# Fitting a nanobody to a DUF1934 protein

The surface this nanobody covers is a patch of strands and loops, rich in aromatic and methionine side chains and bordered by charged ones. It belongs to a DUF1934 domain-containing protein from Butyrivibrio.

Target sequence: MEKKANITVIGIHDRGESSPDTIESKGTCTWDVTDDGTNVIKGDEAKDESGEMVTTSFRITPTRIKMVRKGSFASVMVFEKGVDHVSTYNTPYGAMDMKVKTDILEVTEEKDHLCAHVKYVLEMDGQVTSNSDIKIDIESI

Starting nanobody: QVQLQESGGGLVQAGGSLRLSCAASGSIILVDYVTWYRQAPGKQREWVATMFELGGRKYASSVEGRFTLSRDNAKNTVYLQMNSLKPEDTAVYYCNLKKSGRDYWGQGTQVTVSS

Structure prediction before any mutation:
Amino acid sequence: MEKKANITVIGIHDRGESSPDTIESKGTCTWDVTDDGTNVIKGDEAKDESGEMVTTSFRITPTRIKMVRKGSFASVMVFEKGVDHVSTYNTPYGAMDMKVKTDILEVTEEKDHLCAHVKYVLEMDGQVTSNSDIKIDIESI
Amino acid sequence: QVQLQESGGGLVQAGGSLRLSCAASGSIILVDYVTWYRQAPGKQREWVATMFELGGRKYASSVEGRFTLSRDNAKNTVYLQMNSLKPEDTAVYYCNLKKSGRDYWGQGTQVTVSS
């Protein structure tokens, strides 16, 4: 059964040009568990200043996380330890190949609490752009 | 509202270098992209280079290999390092920043490359 939850995402991103950036987002989401045990997390929809819908959603299992961000630029990241995932990042200035190399993926599943920890390297068109450490915390209301 | 201030333009001889700065009045960590355009007198505005939120960079073919984008998030600034400058690089250079679906523009900085 779908339930409401609080979601916190904390990312530490080392982009090689300055000290690492820390990005924290907090909000609400819906949390559902599919018949095969996949956690489906849908952030509440919002509009940016131009009226475009912006959402982030996750599909989380103990071995795999899919993150989908919709808005000005759609992006899909798939995290899976030992498996490099390639996707396309589409922009007004052309598409770029995006590759995610996951070093750590740890998921803790409890009745009312879901935590994930991901460390990964991001490549854009074959060049490393970020070493990232992300923690996702979801707690049912 | 984000305000942008370009700086670093000037007069330089062909083969020389300049570094342009685009300083924002607020954080650039979560912007969608920062783009440099240029416009020479009597010509249409020309795309030069773009840096994206996830760190990807794209360059116009006319500047690739000579121009390099970088950023300093602590200073809310994006840089355009311009090397091996040519007279045809002479233009007013404009910084454009897209954040939360809105475009913001600076007033431009003049670059003049003498032969």

All structures and binding effects here are model predictions, and experiments might show something different. Numbering runs sequentially along each chain, not by an antibody scheme, and residues belong to the nanobody unless marked as the target's.

Of the three binding loops, CDR1 starts against target Asp21, Ile23 and Phe73, CDR2 covers target Tyr89, Tyr93 and Met96, and CDR3 meets target Glu49. Each trial makes substitutions in the incumbent, the best design so far, and is compared with it.

## CDR2 and its charged neighbours

What happens with Asp32Arg in CDR1 and Lys58His in CDR2? The pair is expected to reduce affinity sharply. Asp32 had hydrogen-bonded to target Ser72, while Lys58 lay against target Met96, bonded to the backbone of target Ala95 and formed a salt bridge with target Asp125. The variant cannot be placed reliably, but a shorter, mostly neutral histidine would plausibly struggle to replace that lysine.

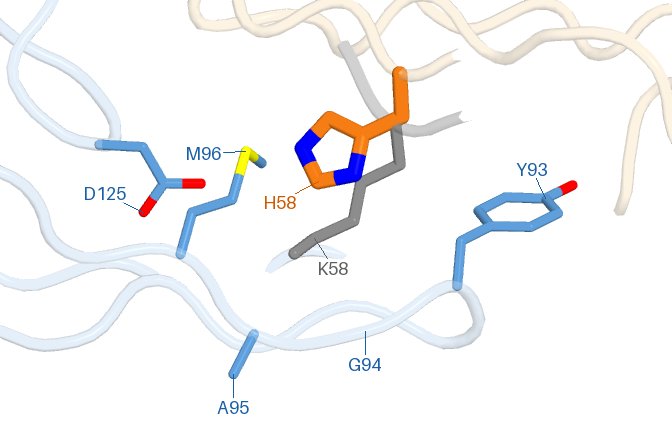
Lys58His beside target Ala95, Met96 and Asp125, with the old side chain gray, the new one orange and target residues blue. Here and below, any dashes link polar atoms that lie close in one sampled model; the text counts only contacts that most of the models share.

How do Gly55Tyr and Lys58Thr, both in CDR2, fare? A large drop in affinity is expected, and no dependable binding position emerges. Gly55 only grazed target Thr129, and tyrosine demands much more room, while threonine removes the charge at position 58. Either could be responsible.

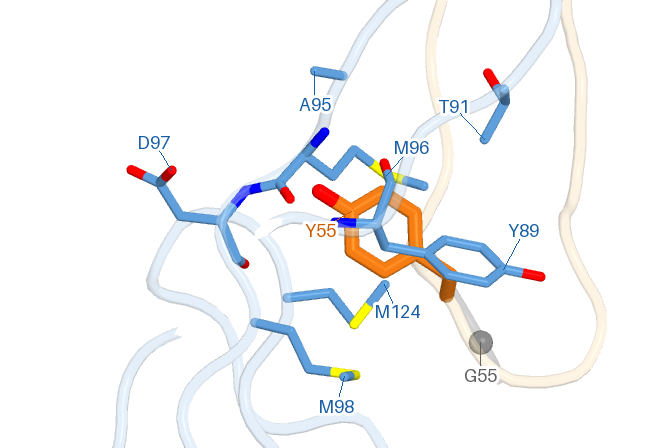
Gly55Tyr near target Tyr89, Met96 and Met124, with the variant laid onto the earlier design's pose.

What about Asp32Asn and Tyr33Phe in CDR1, with Phe52Pro and Glu53Ile in CDR2? These are expected to reduce affinity greatly, and the complex is too uncertain to read. Proline removes a ring that rested on target Tyr89, Thr91, Tyr93 and Met96, and may distort the loop. Isoleucine cannot reproduce Glu53's salt bridge to target Arg69.

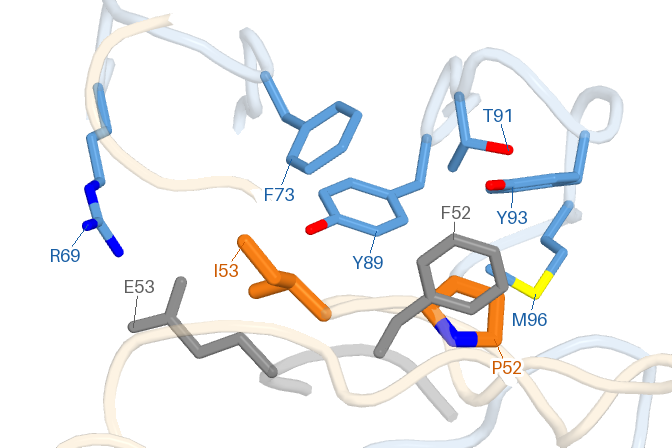
Phe52Pro and Glu53Ile near target Arg69, Tyr89 and Met96, with the variant superimposed on the earlier pose.

Where do Leu30Ser in CDR1, Glu53Ile and Leu54Phe in CDR2, and Ser100Arg in CDR3 lead? Expected affinity falls, so the starting design remains the incumbent. Phe54 keeps leucine's hydrophobic partners and adds target Met98. However, Ser30 hardly reaches target Ile23, where leucine nestled, and Ile53 trades the salt bridge for a bond from its backbone to target Arg15. Those losses may outweigh the added packing.

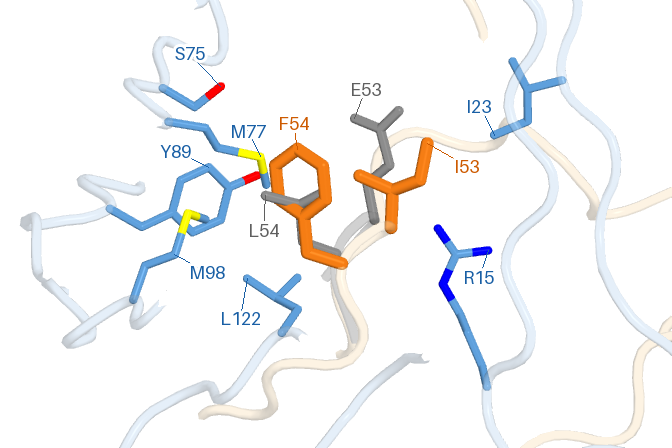
Leu54Phe and Glu53Ile among target Arg15, Met77, Tyr89 and Met98.

## Position 52 and the loops around it

What do Phe52Ile and Ser100Arg do together? They are expected to enhance affinity, and both carry forward into the new incumbent. Ile52 holds on to target Tyr89 and Met96 but releases target Thr91 and Tyr93. Tyr33 now reaches target Thr91 and Pro92, and Lys98 meets target Phe73, although Asp32 and Leu54 lose some contacts. Arg100 keeps serine's backbone bond to target Glu49. Perhaps a smaller residue at 52 lets its neighbours settle, but neither substitution is tested alone.

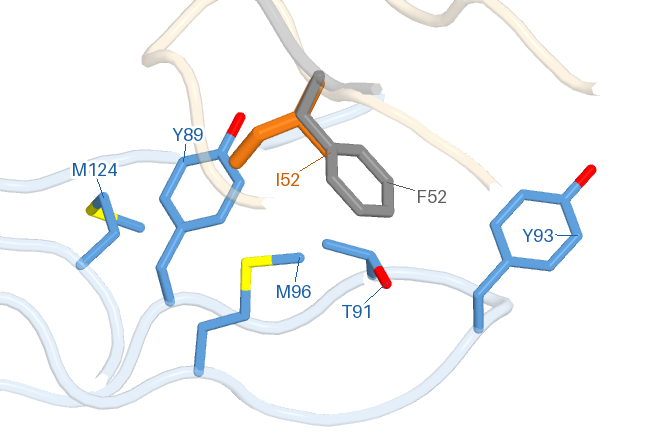
Phe52Ile beside target Tyr89, Thr91, Tyr93 and Met96.

How does this design respond to Asp32Glu, Tyr33Met, Lys58Asn and Arg100Phe? Its affinity is expected to decrease. Glu32 gains hydrogen bonds to target Ser72, and Phe100 lies against target Asp48, Glu52 and Val54. Yet Asn58 exchanges all of lysine's interactions for a bond to the backbone of target Tyr93, and the backbone link to target Glu49 goes. The new contacts apparently fail to compensate.

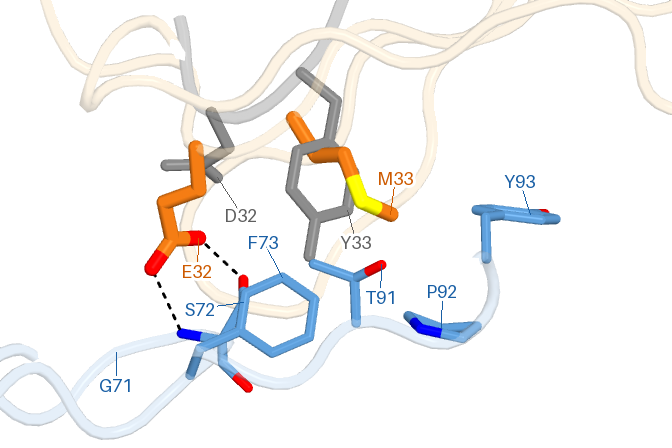
Tyr33Met and Asp32Glu near target Ser72, Phe73, Pro92 and Tyr93.

What comes of Ile29Val in CDR1 and Ile52Leu in CDR2? They are expected to reduce affinity. Val29 retains target Asp21 and Ile23, but Leu52 shifts from target Tyr89 to target Thr91, which Tyr33 no longer touches. Leucine branches farther from the backbone than isoleucine, so shape may matter here even at equal size.

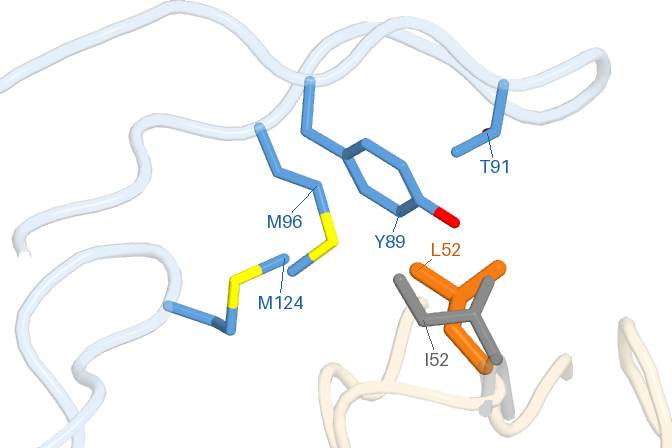
Ile52Leu alongside target Tyr89, Thr91 and Met96.

What if Ile52Phe and Arg100Ser restore the original residues, alongside Leu30Asn and the CDR3 substitution Lys98Tyr? Lower affinity is expected. Phe52 spreads across the aromatic patch again, while Tyr33 loses target Thr91. Asn30 only brushes target Ile23, and Tyr98 gives up lysine's contact with target Phe73, so the cost may be shared among the loops.

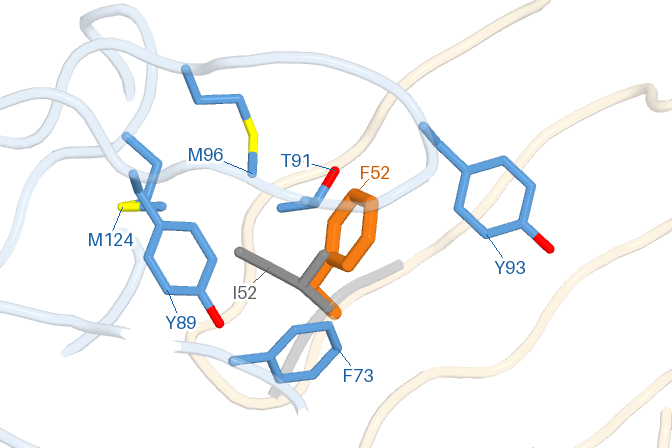
Ile52Phe among target Phe73, Tyr89, Tyr93 and Met96.

How do Ile52Val and Lys98Leu compare? Expected affinity is essentially unchanged, and the incumbent stays. Val52 touches the same target residues as isoleucine, Tyr89 and Met96, and Leu98 still meets target Phe73. Valine shares isoleucine's branch at the beta carbon, which supports the idea that this shape suits position 52.

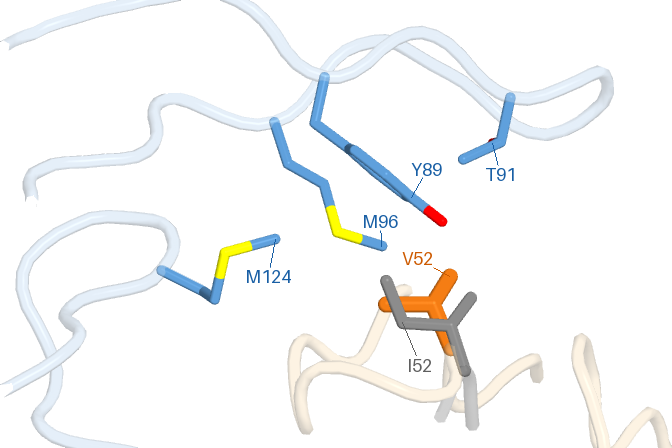
Ile52Val next to target Tyr89, Thr91 and Met96.

## Target Tyr93 and the surrounding surface

What follows from Tyr33Phe in CDR1 and Thr50Asp in CDR2? Affinity is expected to fall steeply, with no trustworthy arrangement of the complex. Both original residues touched target Tyr93. Burying aspartate's charge beside that ring could be costly, though the loss of Tyr33's hydroxyl may also matter.

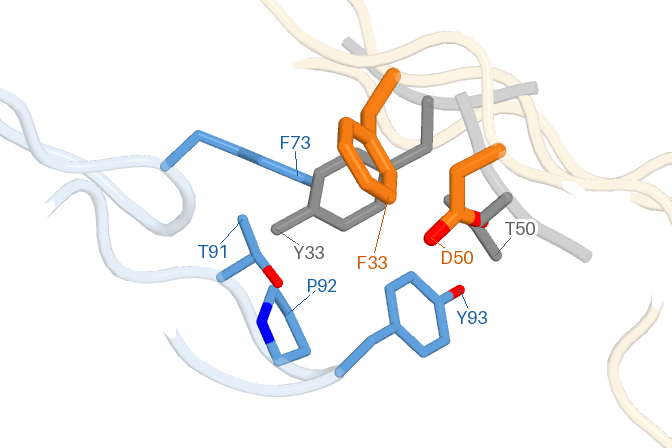
Tyr33Phe and Thr50Asp near target Phe73, Pro92 and Tyr93.

What is the effect of Ile29Asn, Asp32Tyr, Lys58Asn and, in CDR3, Tyr104Ala? The set is expected to reduce affinity substantially. Positions 29, 32 and 104 lose all stable contact, including Tyr104's hydrogen bond to target Glu49. Asn58 keeps only target Met96, and Tyr33 parts from target Tyr93. The interface loosens across all three loops.

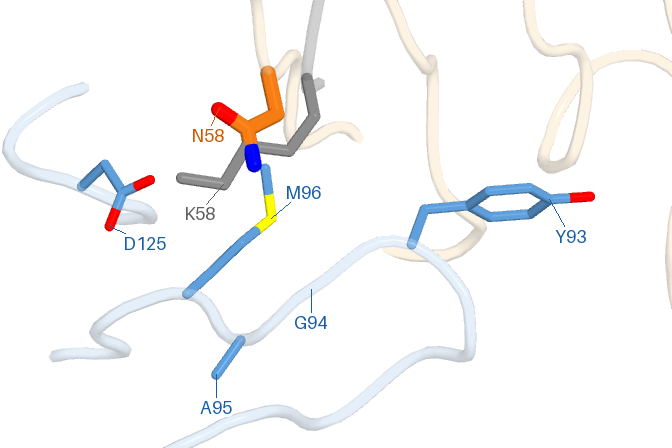
Lys58Asn beside target Ala95, Met96 and Asp125.

How does Ile29Leu work with the CDR2 substitutions Glu53Asp, Leu54Phe and Gly55Asp? A large loss of affinity is expected. Leu29 and Asp53 preserve the earlier interactions, Phe54 touches more of the target, and Asp55 meets target Arg15 and Thr129. Elsewhere, Ile52 loses target Met96, Tyr33 loses target Thr91 and Lys98 loses target Phe73. Added bulk may displace these neighbours, but the contacts do not clearly explain so large a drop.

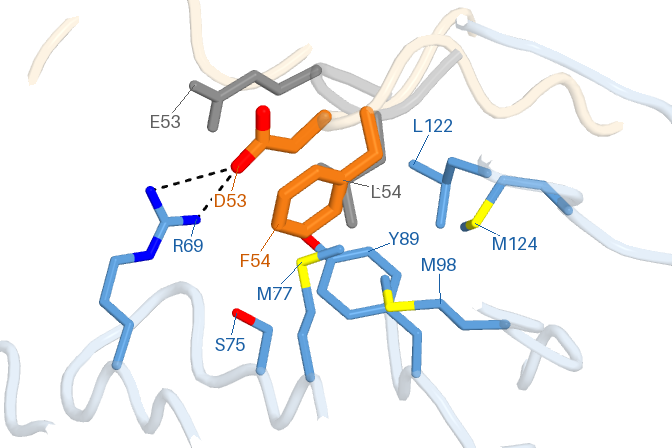
Leu54Phe and Glu53Asp among target Arg69, Met77, Tyr89 and Leu122.

What happens when Tyr33His accompanies Ile52Leu? This pairing is expected to reduce affinity severely. His33 retains target Phe73 but abandons target Thr91, Pro92 and Tyr93. Leu52 loses target Met96, and Lys58's salt bridge breaks. A smaller, more polar ring seems a poor means of spanning this surface, although leucine may share the blame.

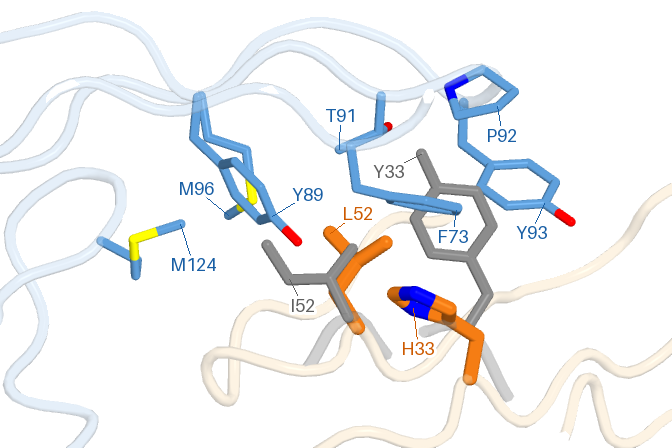
Ile52Leu and Tyr33His near target Phe73, Tyr89, Tyr93 and Met96.

What about Asp32Asn, Thr50Phe, Leu54Met and, in CDR3, Gly101Ser? Enhanced affinity is expected, and this variant becomes the incumbent. Where threonine touched only target Tyr93, Phe50 also covers target Thr91 and Met96, while Tyr33 relinquishes target Thr91 and Tyr93. Asn32 and Met54 keep their predecessors' contacts, and Ser101 merely skims the target. The broader packing at 50 is a plausible cause, though it is not isolated.

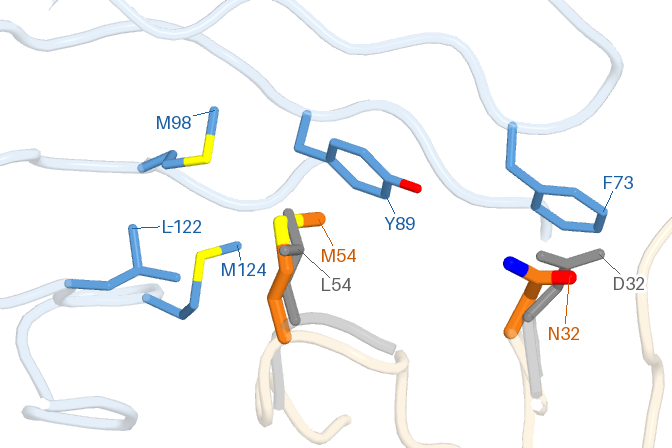
Leu54Met and Asp32Asn with target Phe73, Tyr89 and Leu122.

Where do Thr35Ile in CDR1, Phe50Tyr and Arg57Leu in CDR2, and Ser101Phe take the design? They are expected to reduce affinity sharply. Ile35 and Tyr50 keep the same partners, but Leu57 swaps a salt bridge with target Glu17 for contact with target Arg15, and Phe101 reaches target Ala46 and Val54. The whole nanobody sits differently, making any one cause hard to identify.

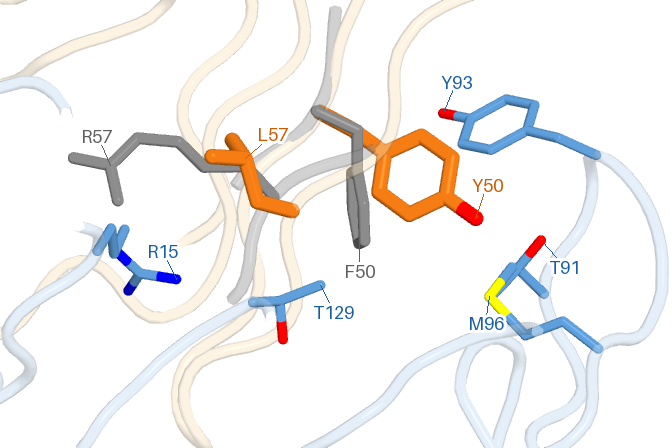
Phe50Tyr and Arg57Leu near target Arg15, Tyr93 and Met96, with the old binder laid onto the new pose.

## The interface as a whole

The best design overall carries Asp32Asn, Thr50Phe, Phe52Ile, Leu54Met, Ser100Arg and Gly101Ser. Together they are expected to enhance affinity greatly over the starting nanobody.

Final nanobody: QVQLQESGGGLVQAGGSLRLSCAASGSIILVNYVTWYRQAPGKQREWVAFMIEMGGRKYASSVEGRFTLSRDNAKNTVYLQMNSLKPEDTAVYYCNLKKRSRDYWGQGTQVTVSS

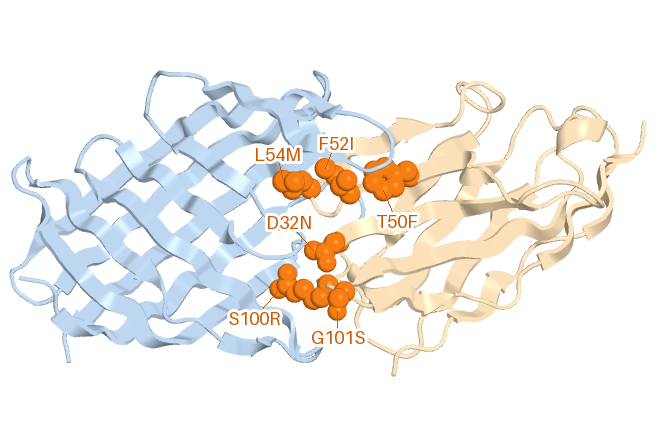
The final complex, with the target pale blue, the binder pale orange and side chains that differ from the start as orange spheres.

The predictions favor a closely fitted hydrophobic centre. Phe50 covers target Thr91, Tyr93 and Met96, while Thr35 and framework residues Tyr37 and Trp47 also engage that tyrosine. Position 52 appears to want a beta-branched side chain, isoleucine or valine, against target Tyr89 and Met96. Methionine or leucine suits position 54, and tyrosine is favored at 33, beside target Phe73 and Pro92. Ile29 and Leu30 supply aliphatic packing against target Ile23.

Around that centre, the predictions favor long, positive side chains facing the target's acids: Arg57 with target Glu17, Lys58 with target Asp125, Lys99 with target Glu49 and Arg100 with target Asp48.

They argue against replacing Ile29, Tyr33, Glu53 or Lys58, and against polar residues at 30, aspartate at 50, leucine or proline at 52, phenylalanine at 54 and added bulk at 55. Each of these warnings is an inference from combined substitutions. Across the trials, extra contacts at one position tend to accompany lower expected affinity when a salt bridge is given up along the way.